The target is a carboxypeptidase regulatory-like domain-containing protein from Pirellulaceae. Its binding site combines a patch of strands with neighbouring loops, one rich in both acidic and hydrophobic side chains.

Target sequence: MKTVIPSWIVPALLLLGLTGCGSGNSGTVSGTLTVDGEPSGGYFVYFEPTDGNAEAVGGAVADGSYSLTYGRGSTQIPVGEYRVYVTPTDLIDNVPMPKVKVEADYLNRDKTTLVKKVEAGTNVIDLEIPSRKGK

The starting binder is an antibody Fv: VH: QVQLVQSGSELKKPGASVKVSCKASGYTFTDSIMNWVRQAPGQGLEWMGWIKIGARYRTYAQGFTGRFVFSLDTSVSTAYLQISSLKAEDTAVYYCARAVKVKISERQYYNIMDVWGQGTTVTVSS VL: DIQMTQSPSTLSASVGDRVTITCRASQSISTYLAWYQQKPGKAPKLLIYKASSLQSGVPSRFSGSGSGTEFTLTISSLQPDDFATYYCQQSLGGIYTFGQGTKLEIK

Predicted structure:
């Protein structure tokens, strides 16, 4: 007997046991942080929903890379639009402050110009931020 | 002086909710992290998670990702722990504890839980 | 999660004794370890942070040492005020774990 499994059924059947296919309204987020094109550590990245919900998601930047967690330990980030800002890490992870300071607006949740969309599935969102100029 | 003052003891039935308050004074509330720690009767300390107050960013320990919610009212420098659908196993003393940065070197800081609230006893029984 | 195991669970000692409490981590935590003292009915009090740094106001008879996976708290000459339960706590990566505690009792 020839194969009777249609190609569209096999993908759906294989995905039934995976947590990633059980949600169409969330996704994972990872990416890089660069400051003037150079990978930067010692920052914490916040994604704050633009819809007026004040609960942020975030992640520490290690070796220029970050991954977001929803504060309950989930890597599933709600679909939506987010303001993105950073702080020098001052959480209890005990890492050195960054060597390069970012431009001040990107430290401020109300002044940041970074807006990113999180879609269902895997999101790779690279962040490029200018350094602080002397003024 | 720096203080954390918690709300009084609570006696609840299974299925109810409770909201424990932790009022801070003597420092800038929004510049710190607030931890919550549980201690069941005769048991050790169990870290529940923290909230970075200025960012309103929350982290919950494994086992506390369901019925437990950290919240704030910055207008009165108060952190809250809300527990819904209370179970007998939620019977414990609940502590708030602030974390602050301590400078270790020119560019390195360590966070410590230096000030603790007096604890709030929550008793859940039929 | 990183598991923290204290030994002994209970320690009986007399005033003037030197006592040592050990804390072991399930993986390396560098020096990101704190020690707390707790008396019955009271909140924990921070004694030592970053494995060996003494918190302000803590008597110098308390000391801490260790790095990686093995840590000790030492009380050089036990005083009546030191009978309490002691907890270690790791803080690597912003996720805290307490040891199960060591009850220090009068012999």
């Amino acid at each position: 007997m020839k194969t009777v499994i249609p190609s569209w059924i096999v993908p759906a059947l294989l995905l039934l046991g995976l947590t990633g296919c059980g949600s169409g309204n969330s996704g994972t987020v990872s990416g890089t942080l660069t400051v003037d094109g150079e990978p930067s550590g010692g920052y914490f990245v916040y994604f704050e929903p633009t819809d007026g919900n004040a609960e942020a998601v975030g992640g520490a930047v290690a070796d220029g890379s970050y991954s977001l967690t929803y504060g309950r330990g989930s890597t599933q980030i709600p679909v939506g639009e987010y303001r993105v800002y950073v702080t020098p890490t001052d959480l209890i992870d005990n890492v050195p402050m960054p060597k390069v300071k970012v431009e001040a607006d990107y430290l401020n949740r109300d002044k940041t110009t970074l807006v990113k969309k999180v879609e269902a599935g895997t999101n790779v969102i690279d962040l490029e931020i200018p350094s602080r100029k002397g003024k | 002086q720096v203080q954390l003052v918690q709300s009084g003891s609570e006696l609840k039935k299974p299925g109810a909710s409770v909201k424990v308050s932790c009022k801070a004074s003597g420092y800038t509330f929004t510049d710190s992290i607030m931890n919550w720690v549980r201690q069941a009767p005769g048991q050790g300390l169990e870290w529940m998670g923290w909230i970075k107050i200025g960012a309103r960013y929350r982290t919950y320990a494994q086992g506390f990702t369901g019925r437990f919610v950290f919240s704030l009212d910055t207008s009165v420098s108060t952190a809250y722990l809300q527990i819904s659908s209370l179970k007998a196993e939620d019977t414990a003393v609940y502590y708030c504890a602030r974390a602050v940065k301590v400078k270790i070197s020119e560019r390195q800081y360590y966070n410590i839980m230096d000030v603790w609230g007096q604890g709030t006893t929550v008793t859940v029984s039929s | 999660d990183i598991q923290m195991t204290q030994s002994p669970s209970t320690l009986s000692a007399s005033v003037g004794d030197r006592v040592t409490i050990t804390c072991r981590a399930s993986q390396s935590i560098s020096t990101y370890l704190a020690w707390y003292q707790q008396k019955p009915g009271k909140a924990p009090k921070l004694l030592i942070y970053k494995a060996s740094s003494l918190q302000s106001g803590v008597p110098s008879r308390f000391s801490g040492s260790g790095s990686g996976t093995e840590f000790t708290l030492t009380i050089s000459s036990l005083q009546p005020d030191d009978f309490a339960t002691y907890y270690c706590q790791q803080s690597l990566g912003g996720i805290y774990t307490f040891g199960q505690g060591t009850k220090l009792e009068i012999k």

HC and LC mark the binder's heavy and light chains, each numbered sequentially; unprefixed residues belong to the target. Each step is compared with the baseline, the best design so far. All structures and outcomes are computed, with no experiment to confirm them.

What does HC Y110H + HC N111S do? HC Y110 has no stable contact, while HC N111 hydrogen-bonds to the target's D90 backbone and rests against I92. Predicted binding is about the same, so the baseline stays. The histidine grazes D93 and the serine's backbone bonds to it, perhaps offsetting the lost contacts.

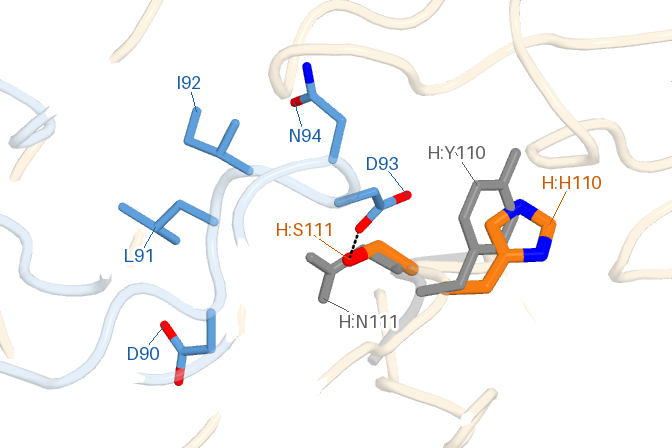
HC Y110H + HC N111S beside target D90 to N94, with old side chains gray, new ones orange and the target blue. Each close-up shows one of several predicted models, with close polar atoms joined by dashes; the discussion ignores those that don't recur across predictions.

How does HC R107V + HC Y109W fare? Both original residues lie against target M97, and the arginine also bonds to its backbone and reaches K99. The result is a poorer predicted binder and is dropped. Both replacements only brush M97 and the pose moves, suggesting that hydrophobicity alone cannot replace those bonds.

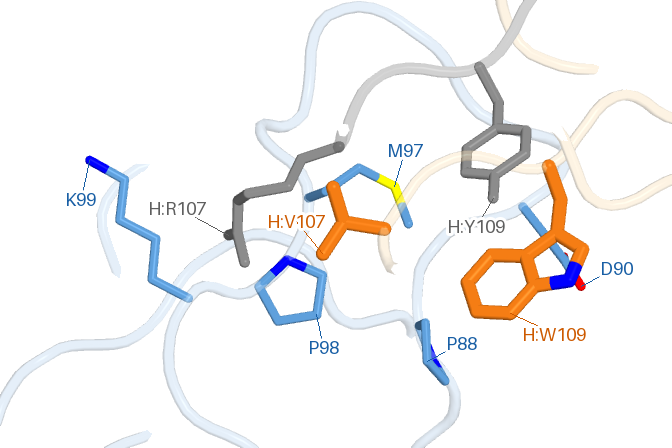
HC R107V + HC Y109W near target M97, P98 and K99.

What about LC S91N + LC G93N, at two positions without lasting target contact? This pair makes a better predicted binder and becomes the baseline. LC N91 hydrogen-bonds to target D93, LC N93 grazes I92, and LC Y32 gains a bond to the D93 backbone. Added polar partners plausibly suit this loop, though neither swap is tested alone.

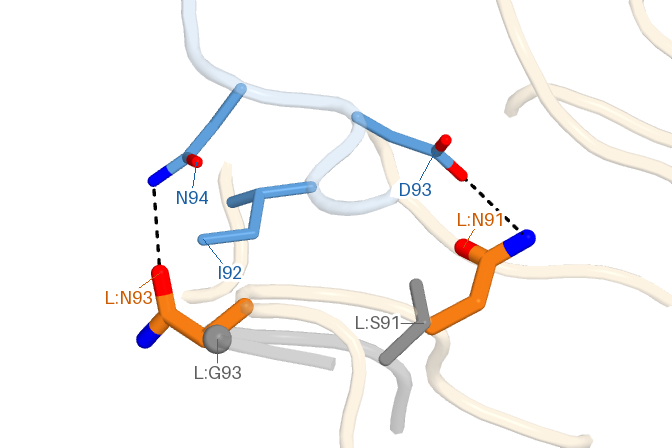
LC S91N + LC G93N with target I92, D93 and N94.

What follows from HC R107M + LC I95E? The arginine holds the target's M97 backbone, and the isoleucine leans on R72. Predicted binding is much poorer, and the baseline stands. Methionine still touches M97 but without hydrogen bonds, while glutamate finds no steady partner, not even the positive R72. Either loss could be responsible.

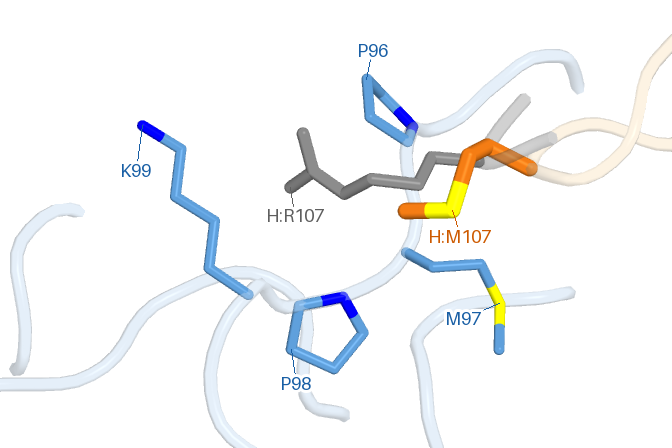
HC R107M near target P96 to K99.

Where does HC A55P + LC L92Y lead? The alanine sits against target Y46 and the leucine against N94. A better predicted binder emerges, and both swaps are carried forward. Proline keeps the Y46 contact, while tyrosine keeps N94 and adds a hydrogen bond to it. That bond may help, as may proline's stiffening of its loop.

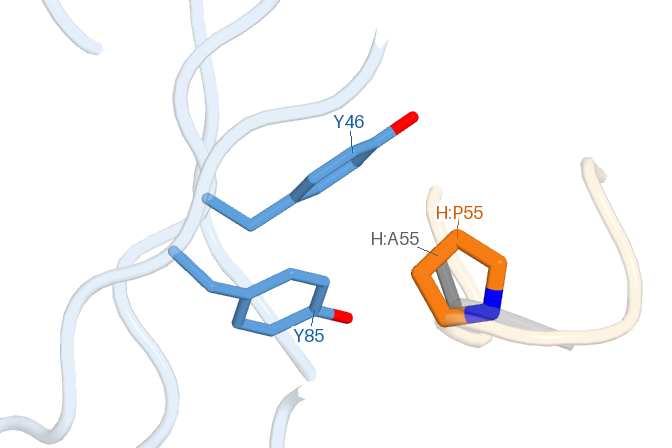
HC A55P beside target Y46 and Y85.

What happens when HC Y57F removes a hydroxyl? The tyrosine nestles among target F44, Y46, V57, G58 and L91, and hydrogen-bonds to T69. The design is a better predicted binder and takes over as baseline. Phenylalanine gives up T69 and L91 but adds A56 and Y70, and LC N93 and LC I95 now also reach Y70. The ring apparently settles better into this largely nonpolar patch without the hydroxyl.

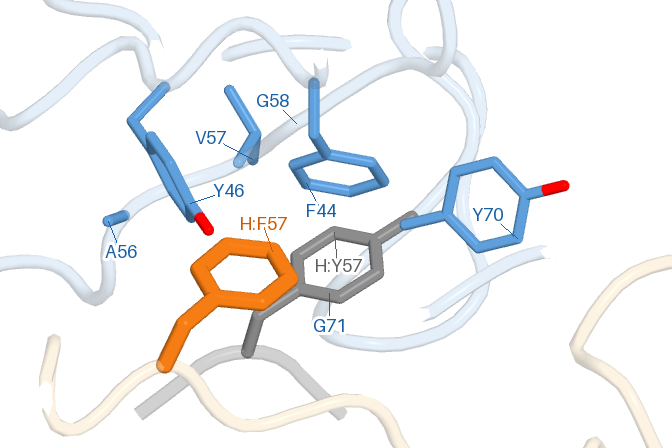
HC Y57F among target F44, Y46, A56, V57, G58 and Y70.

What comes of HC P55G + LC Y32H? The proline contacts target Y46 and bonds through its backbone to R109; the tyrosine covers D93 and N94 and bonds to the D93 backbone. This is a far poorer predicted binder, so neither swap stays. Glycine only skims Y85 and R109, histidine keeps the packing without the bond, and the salt bridge from HC K52 to D90 disappears. A looser loop and a shorter ring may both contribute.

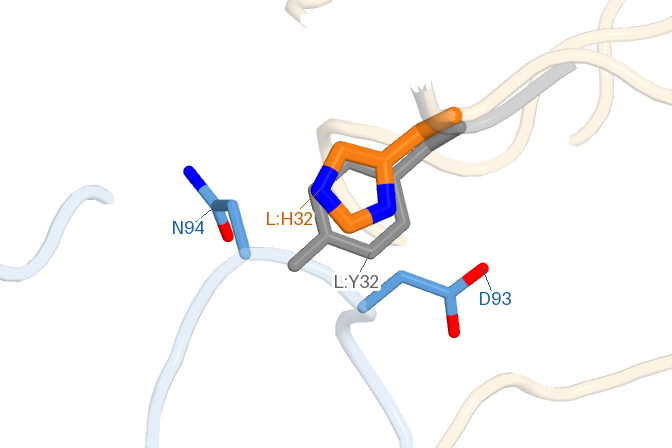
LC Y32H by target D93 and N94, with the old binder overlaid on the new pose.

How does the interface respond to HC F57A + LC Y32N? One ring fills the patch around target F44 and Y46, and the other lies over D93 and N94. The variant is set aside as a much poorer predicted binder. It cannot be placed reliably, so its contacts are unknown. Removing two aromatic supports together probably costs too much packing.

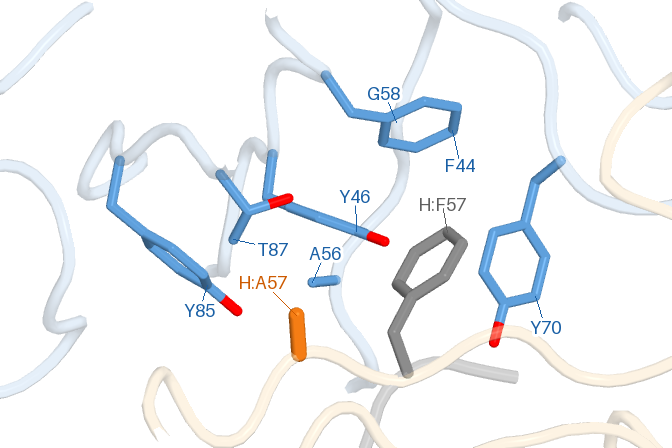
HC F57A with target F44, Y46, A56, G58 and Y70.

What is the effect of HC R107F + LC G94K? The arginine spans target P96, M97 and K99, bonding to the M97 backbone, while the glycine just grazes L91 and I92. Predicted binding is far poorer, leaving the baseline in place. In a shifted pose, the new phenylalanine meets target P98 and K101, and the lysine packs and bonds with I92. These gains seem not to repay losing M97 and the contacts of HC F57 with A56 and Y70.

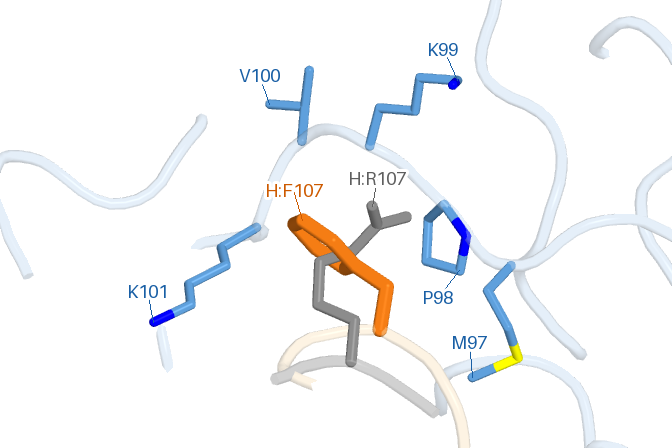
HC R107F near target M97 to K101, with the old binder overlaid on the new pose.

What does HC T59G change? The threonine hydrogen-bonds to the target's G71 backbone. This single swap yields a much poorer predicted binder and is discarded. Glycine hardly meets G71, the pose moves, HC Y60 loses its own G71 bond, and HC F57 leaves A56 and Y70. The threonine likely keeps its neighbours aligned with the target.

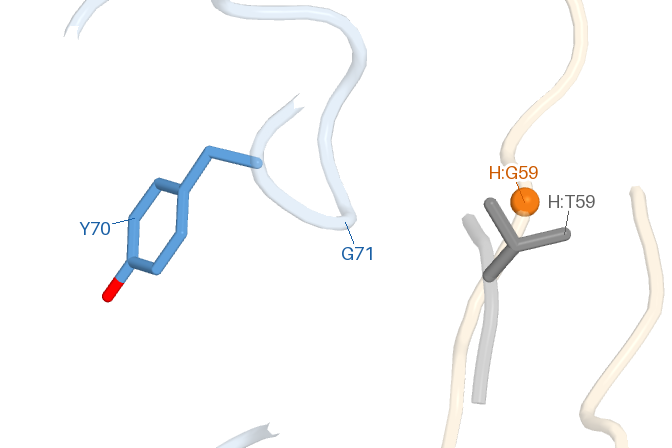
HC T59G next to target Y70 and G71.

How does HC R107D + LC Y32L turn out? The arginine bonds to the target's M97 backbone but lies near the similarly charged K99; the tyrosine holds D93 and N94. The outcome is a far poorer predicted binder, which is not kept. Aspartate touches M97 without bonding, leucine has no steady contact, and the pose changes. Any relief of charge repulsion seems outweighed by the lost hydrogen bonds.

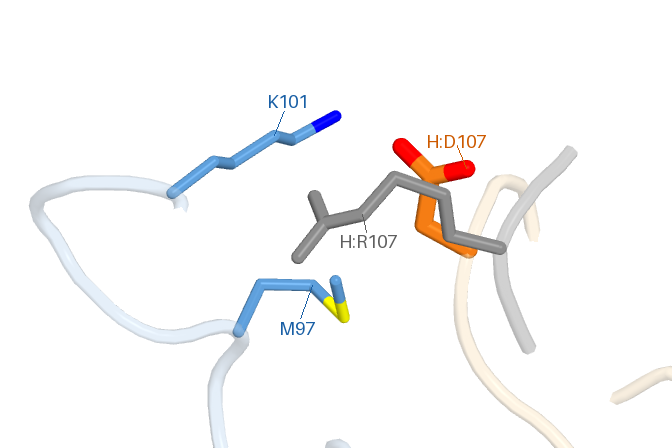
HC R107D with target M97 and K101, the old binder overlaid on the new pose.

What about LC G94R alone, where glycine lightly touches target L91 and I92? Predicted binding becomes much poorer, and glycine stays. Arginine merely brushes F44, L91 and I92, while HC F57 and LC N93 both lose Y70. As with lysine earlier, a long, charged side chain may fit badly in this hydrophobic spot.

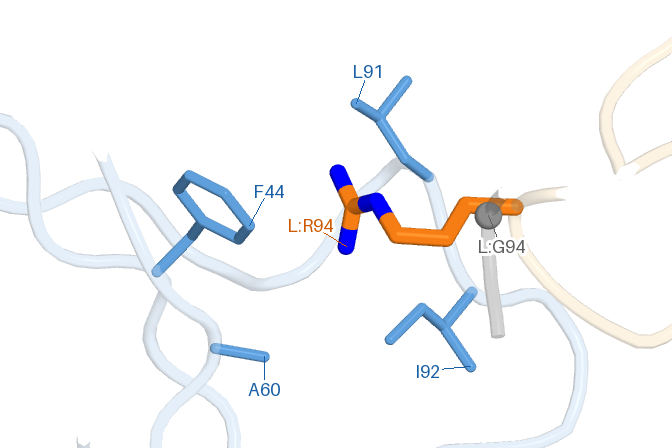
LC G94R near target F44, L91 and I92.

What results from HC R107I + LC Y92L? The arginine bonds to the target's M97 backbone and the tyrosine to N94. The baseline holds, since this is a far poorer predicted binder. Isoleucine only skims V95 to M97, and leucine scarcely reaches D93 and N94. Both replacements lose hydrogen bonds and packing, so the cost may be shared.

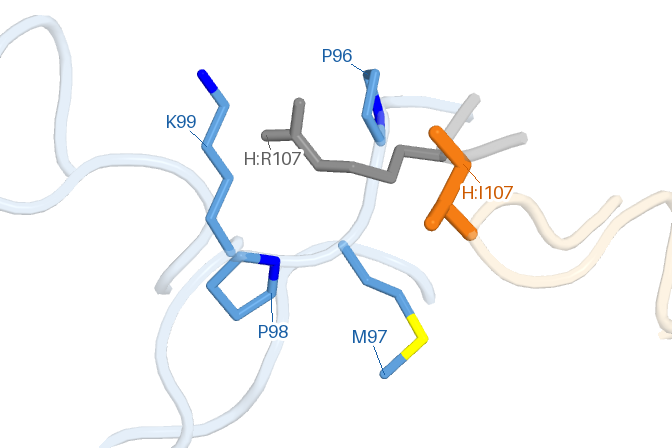
HC R107I beside target P96 to K99.

What does HC N111V do? In this baseline, the asparagine hydrogen-bonds to target D93 and the D90 backbone. Valine gives a much poorer predicted binder and is rejected. It packs against L91 and I92 but makes none of those bonds. Since serine was tolerated in an earlier pair, the position seems to favor a polar side chain.

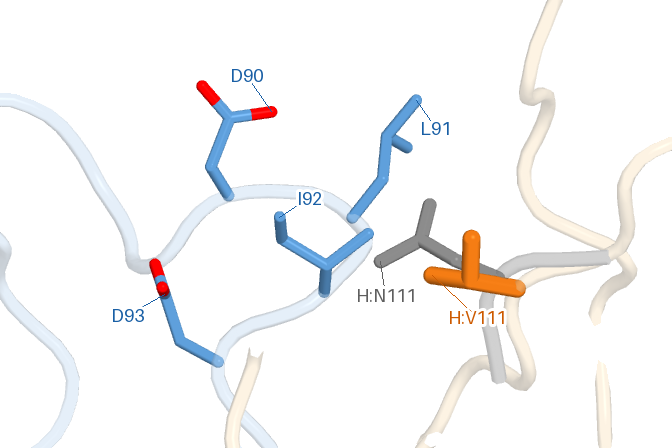
HC N111V with target D90 to D93.

The best design, a far better predicted binder than the start with a confidently modelled interface, carries HC A55P + HC Y57F + LC S91N + LC G93N + LC L92Y: VH: QVQLVQSGSELKKPGASVKVSCKASGYTFTDSIMNWVRQAPGQGLEWMGWIKIGPRFRTYAQGFTGRFVFSLDTSVSTAYLQISSLKAEDTAVYYCARAVKVKISERQYYNIMDVWGQGTTVTVSS VL: DIQMTQSPSTLSASVGDRVTITCRASQSISTYLAWYQQKPGKAPKLLIYKASSLQSGVPSRFSGSGSGTEFTLTISSLQPDDFATYYCQQNYNGIYTFGQGTKLEIK

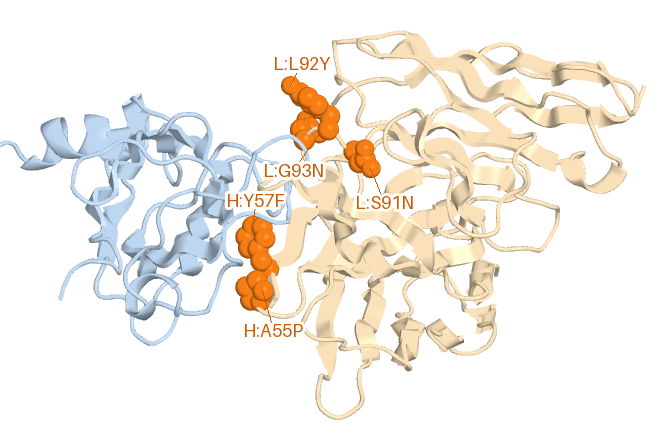
The whole final complex, with the target pale blue, the binder pale orange and the changed side chains as orange spheres.

For this target, the predictions favor phenylalanine at HC 57 against the F44 and Y46 patch, with proline nearby at HC 55, and threonine at HC 59 bonding to G71. Along the target's D90 to N94 loop, they favor hydrogen-bonding partners: asparagine at HC 111 and tyrosines at LC 32 and LC 92, supported by the asparagine pair at LC 91 and LC 93. The modelled interface also retains HC K52 opposite D90, HC I33 and HC W50 against L91, and heavy-chain framework bonds to R72.

Arginine at HC 107 appears worth keeping for its hold on M97, although every replacement came with a second swap. The predictions argue against glycine at HC 59, long positive side chains at LC 94, and trading hydrogen bonds for purely hydrophobic contact along the target's D90 to M97 stretch.